User: The target is a lysozyme inhibitor LprI family protein from an unclassified Solibacillus.

Target sequence: MKKYKEIHFGLLVLMGILLAGCNTQQDVANEPNDIKQSVYKDDHVPAEELPNNDLEQNLKGIYSEKLSKAKQQAEALQAEDDTTVGLREMESDRLNIWDELLNEIYGDLKEILSEDDMDVLRTEQRDWINERDSQALAASLEYEGGTMEPLVYIAVLANVTEQRCYELVENYIK

Starting minibinder: MLSKKEILKELAKRYAPHFKKLLKEHADGDKGVDEIDDGQLEILIMLAENGVLSEEQKRVLERYKAKKAKEKEKKK

Reply: Every structure and outcome here is a model's prediction, with no binding measurements behind it.

User: What does L11H+H18I do in the binder's first helix?

Reply: Predicted binding is sharply reduced. Leu11 rests on target Ala155, and His18 on target Ala79 and Leu87, but the mutant has no reliable placement. A polar histidine may suit the nonpolar Ala155 site poorly, though either replacement could be responsible.

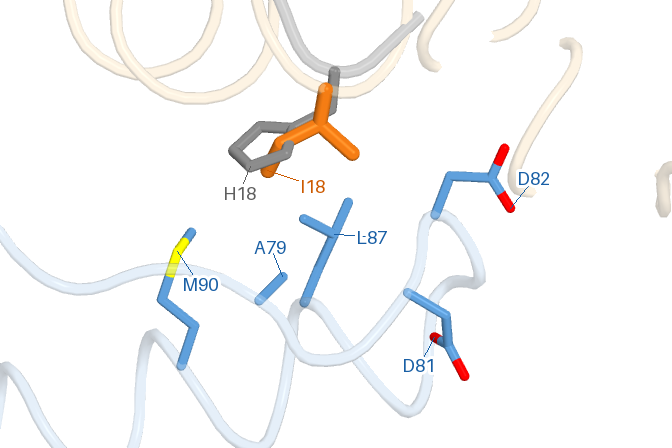
H18I near target Ala79, Leu87 and Met90, with the old side chain gray, the new one orange and target residues blue. The close-ups each come from a single predicted structure, whose polar contacts are dashed; the discussion ignores those that don't recur across predictions.

User: And L2I+E10L, in the N-terminal loop and first helix?

Reply: Predicted binding is essentially unchanged, so the starting design remains the incumbent. Leu2 only grazes target Gln135, while Ile2 makes a backbone hydrogen bond with it. Glutamate and leucine at position 10 both just brush target Asn159, suggesting a peripheral site.

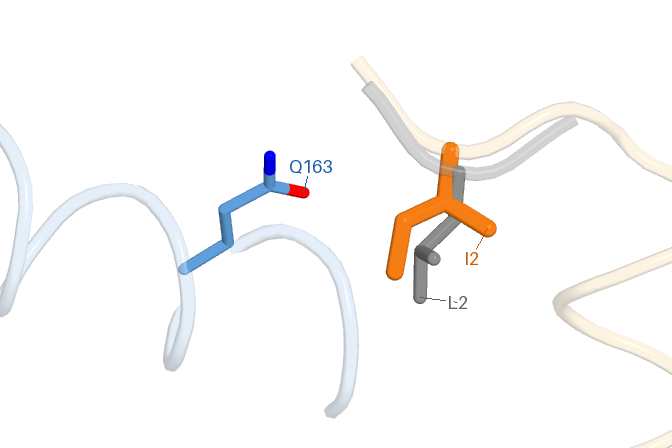
L2I beside target Gln163.

User: How about E10D+L11F?

Reply: This mutant ranks lower. Asp10 hydrogen-bonds to target Asn159, and Phe11 reaches target Val152 as well as Ala155. The added contacts don't explain the decline, though a rigid ring may fit less comfortably than leucine.

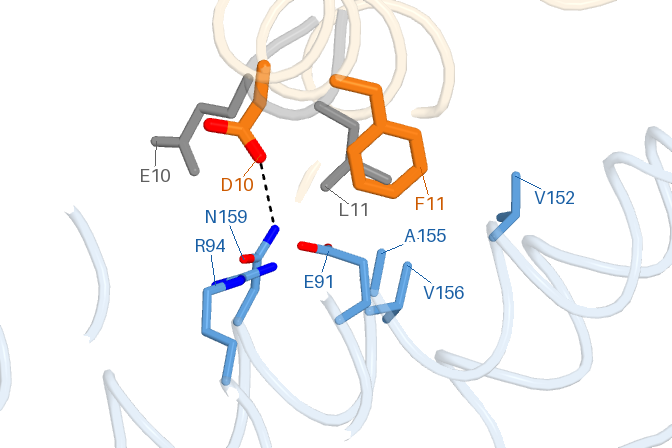
E10D+L11F with target Val152, Ala155 and Asn159.

User: What about L8Y+H18F, both in the first helix?

Reply: The pair is computed to be favorable and becomes the incumbent. Tyr8 keeps leucine's contacts with target Tyr143 and Val152. Phe18 lies against target Gln78, Ala79 and Met90, where histidine met Ala79 and Leu87. A more hydrophobic ring plausibly suits the methionine, but neither replacement is tested alone.

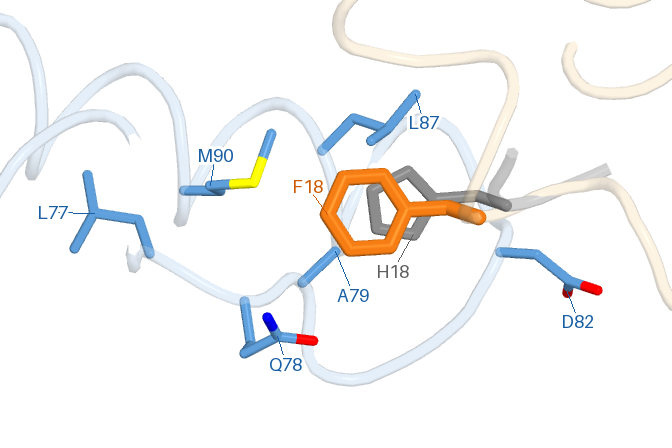
H18F among target Gln78, Ala79, Leu87 and Met90.

User: What happens with L2F+I43D?

Reply: The calculation strongly disfavors it and finds no convincing complex. In the incumbent, Leu2 is marginal, whereas Ile43 in the second helix sits against target Thr84 and Met148. Putting a charge on that largely nonpolar patch is the likelier cause.

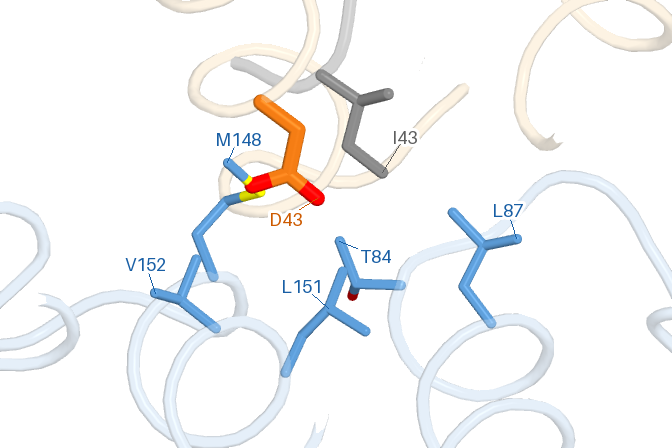
I43D near target Thr84 and Met148, with the mutant overlaid on the earlier pose.

User: And Y15R+L22D, in the first helix?

Reply: It is expected to reduce affinity greatly, and its placement is uncertain. Tyr15 covers target Leu87, Met90, Glu91 and Leu151 and hydrogen-bonds to Glu91, while Leu22 touches target Asp82. Arginine may fill the ring's site badly, and Asp22 could repel Asp82.

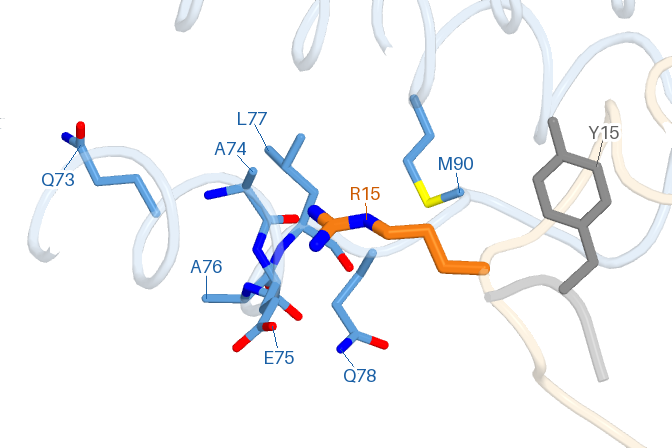
Y15R near target Leu77, Gln78 and Met90, with the mutant overlaid on the earlier pose.

User: How does Y15Q+F19V fare?

Reply: It ranks far lower, with no trustworthy pose. Besides Tyr15, it removes Phe19, which lies a helical turn away against target Asp82 and Leu87. The smaller side chains probably leave the hydrophobic surface around Leu87 poorly covered.

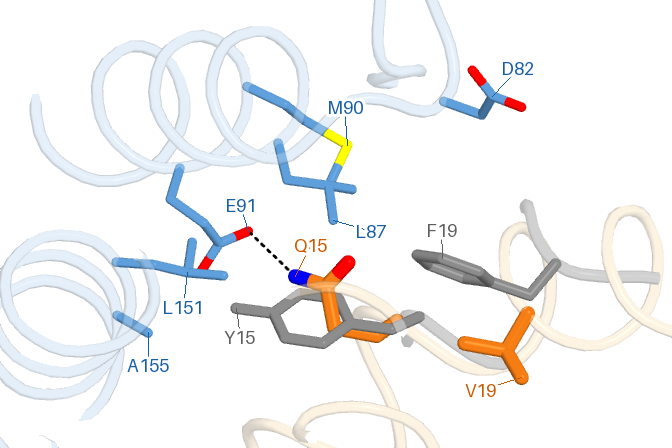
Y15Q+F19V with target Asp82, Leu87, Glu91 and Leu151.

User: What does L22F+M46R give?

Reply: Predicted binding is heavily reduced, and the model cannot settle on a complex. Leu22 meets target Asp82, and Met46 in the second helix only skims target Tyr143 and Met148. Such light contacts hardly explain the loss, though added bulk or charge may be hard to accommodate.

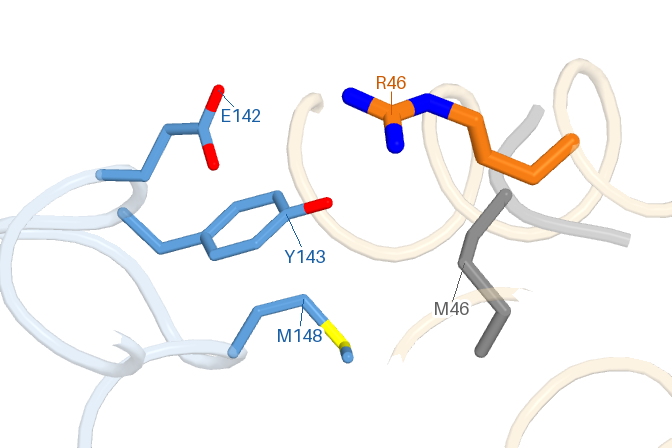
M46R beside target Glu142, Tyr143 and Met148.

User: And L2K+K4L, near the N-terminus?

Reply: These replacements are expected to enhance affinity and are carried forward. Position 4, in the first helix, trades a salt bridge with target Glu142 for leucine contacts with target Gln135, Ala139 and Val156. Lys2 makes backbone hydrogen bonds with target Gln135 and Gln163, where leucine had only glancing contact. Burying leucine may be worth more than an exposed charge pair, although Lys2 could share the credit.

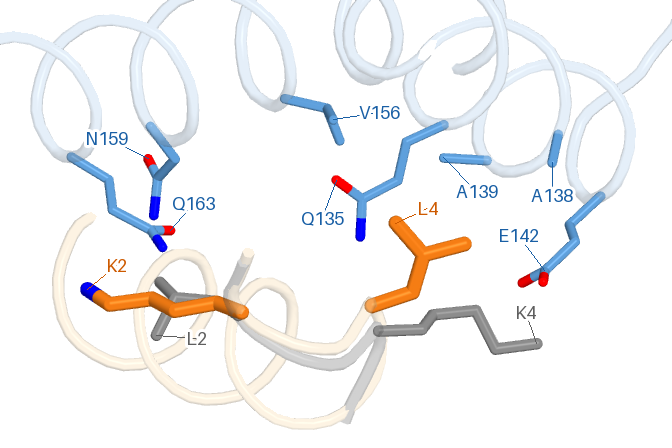
L2K+K4L with target Gln135, Ala139, Glu142, Val156 and Gln163.

User: What about E25K+Q40M, in a loop and the second helix?

Reply: The calculation disfavors this mutant. Position 25 has no lasting target contact with either side chain. Gln40 hydrogen-bonds to target Asp82, including its backbone, and touches Thr83. Met40 spreads over those residues plus target Thr84 and Leu87, but without the hydrogen bonds, which suggests that polar pairing matters more here.

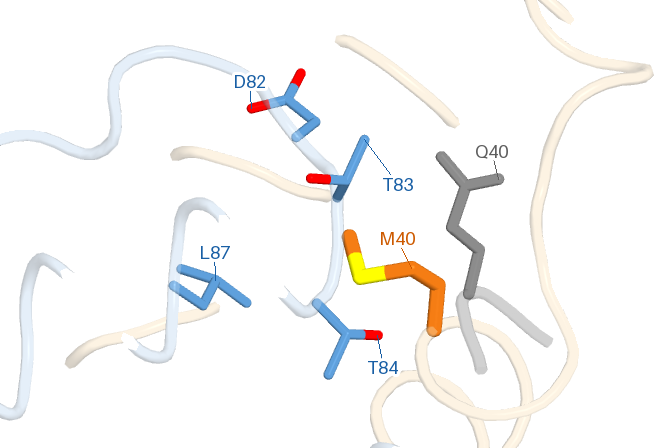
Q40M against target Asp82, Thr83, Thr84 and Leu87.

User: How about E42K+I43T, in the second helix?

Reply: It is computed to be strongly unfavorable. Glu42 lies against target Met148, whereas Lys42 turns to target Tyr143 and Glu142, forming a salt bridge and a bond to the Glu142 backbone. Thr43 keeps target Met148 but loses Thr84, and distant Leu4 leaves target Ala139 and Val156. The binder seems to shift at the expense of hydrophobic packing.

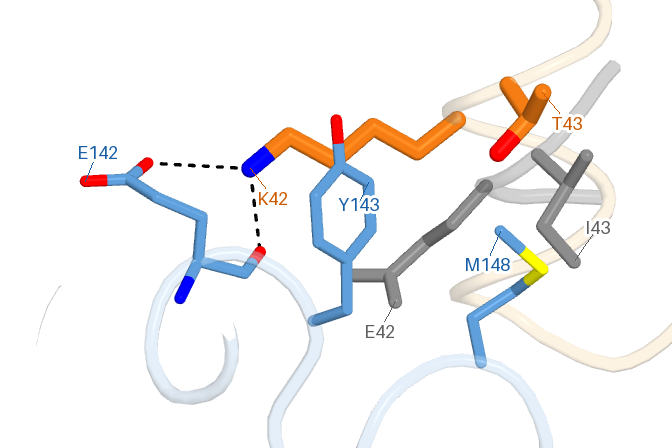
E42K+I43T near target Glu142, Tyr143 and Met148, with the old binder overlaid on the new pose.

User: And I7Y+R14Y, in the first helix?

Reply: This one ranks much lower and has no dependable pose. Ile7 fits against target Val156 and Asn159. Arg14 forms a salt bridge with target Glu91, despite lying close to the target's positive Arg94. Tyrosine might crowd the first site, and it cannot supply the charge at the second.

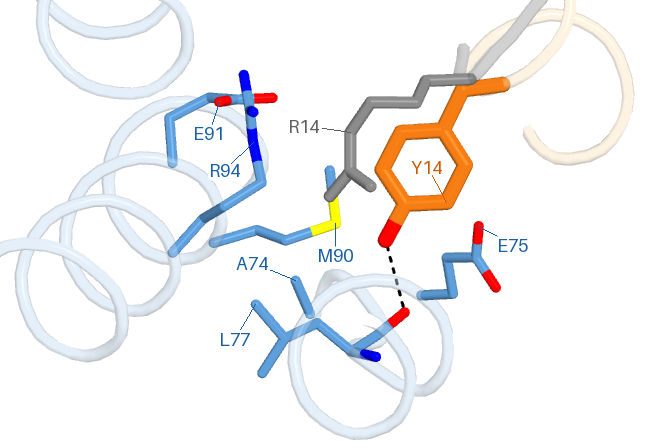
R14Y near target Met90, Glu91 and Arg94.

User: What does M1K+Y15F do?

Reply: Predicted binding is improved, making this the incumbent. Phe15 gives up the hydrogen bond to target Glu91 but still touches it and Leu87, exchanging Met90 for Leu151. In the loop, Met1 contacts target Glu131, Gln135 and Val160, while Lys1 scarcely reaches Gln135, and Lys2 loses its hydrogen bonds. Given the arginine and glutamine mutants, the ring at 15 seems to matter more than its hydroxyl, though Lys1 may contribute to the gain.

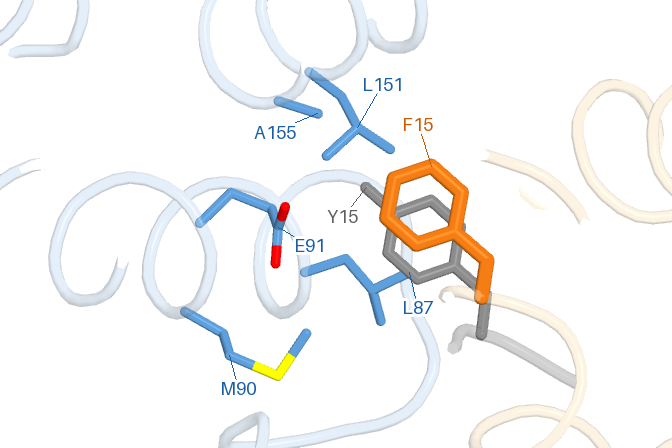
Y15F among target Leu87, Met90, Glu91 and Leu151.

User: And Y8H+E42K?

Reply: It is expected to reduce affinity. His8 preserves tyrosine's contacts with target Ala139, Glu142 and Tyr143, including a hydrogen bond to the Ala139 backbone. Lys42 again pairs with target Glu142 and leaves Met148, while Phe18 loses target Met90 and Phe19 loses Asp82 and Leu87. Both Lys42 mutants rank lower, so that salt bridge may pull the binder out of position.

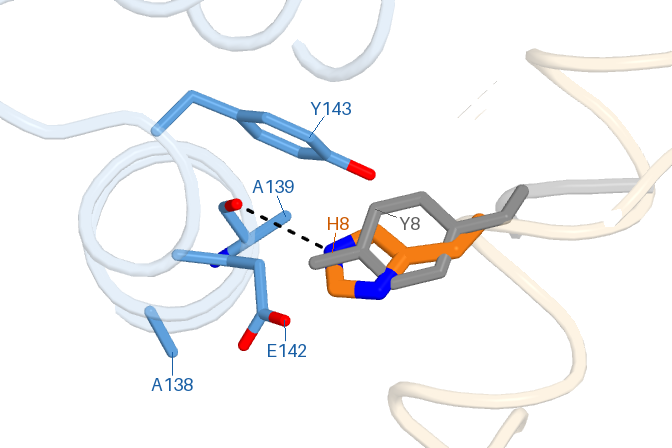
Y8H beside target Ala139, Glu142 and Tyr143.

User: What about L4Q+L11V?

Reply: The calculation disfavors it by a wide margin. Leu4 rests on target Ala138 and Ala139, whereas Gln4 offers just a hydrogen bond to the Ala138 backbone. Val11 keeps target Ala155 but loses Val152, and binder Leu22 and Gln40 lose contacts at target Asp82. Thinner hydrophobic packing along the first helix is a plausible cause.

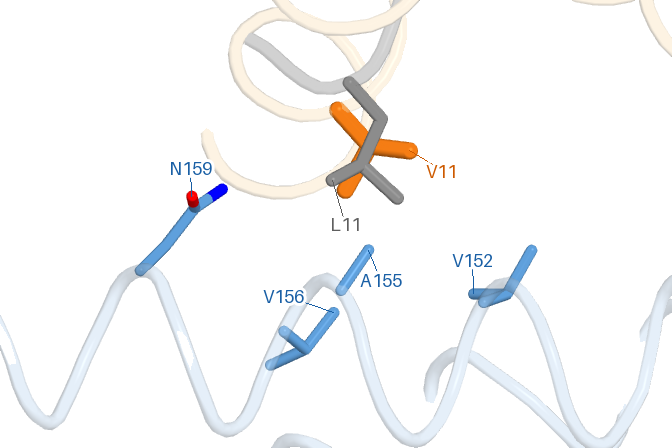
L11V near target Val152, Ala155 and Val156.

User: Which design is best overall, and what does this target want?

Reply: The incumbent, carrying M1K+L2K+K4L+L8Y+Y15F+H18F, ranks far above the start and has a confidently predicted interface.

Final sequence: KKSLKEIYKELAKRFAPFFKKLLKEHADGDKGVDEIDDGQLEILIMLAENGVLSEEQKRVLERYKAKKAKEKEKKK

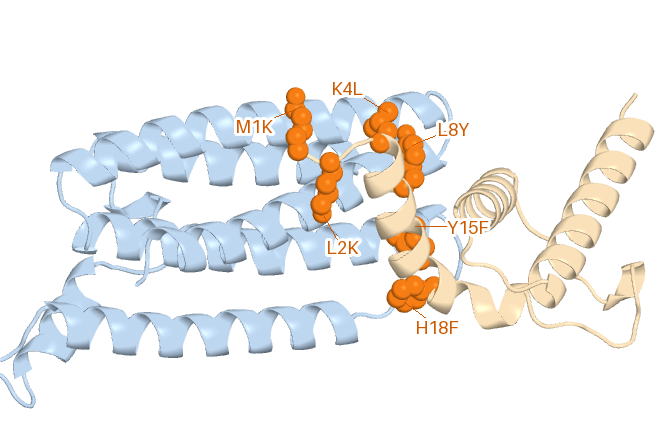
The final complex, with the target pale blue, the binder pale orange and side chains that differ from the start as orange spheres.

Since replacements come in pairs, each position's preference is an inference. The predictions favor a hydrophobic face on the binder's first helix: Leu4 on target Ala138 and Ala139, Tyr8 by Tyr143, and Leu11 on Val152 and Ala155. Binder Phe15, Phe18 and Phe19 surround target Leu87, with Leu22 at the edge. On the second helix, they favor nonpolar Ile43 and Met46 against target Met148, with Glu42 alongside. The polar partners worth keeping are binder Gln40 for target Asp82 and binder Arg14 for target Glu91.

The predictions argue against charged or polar replacements at binder positions 15 and 43, resizing Leu11, and giving up hydrophobic packing for a salt bridge to target Glu142.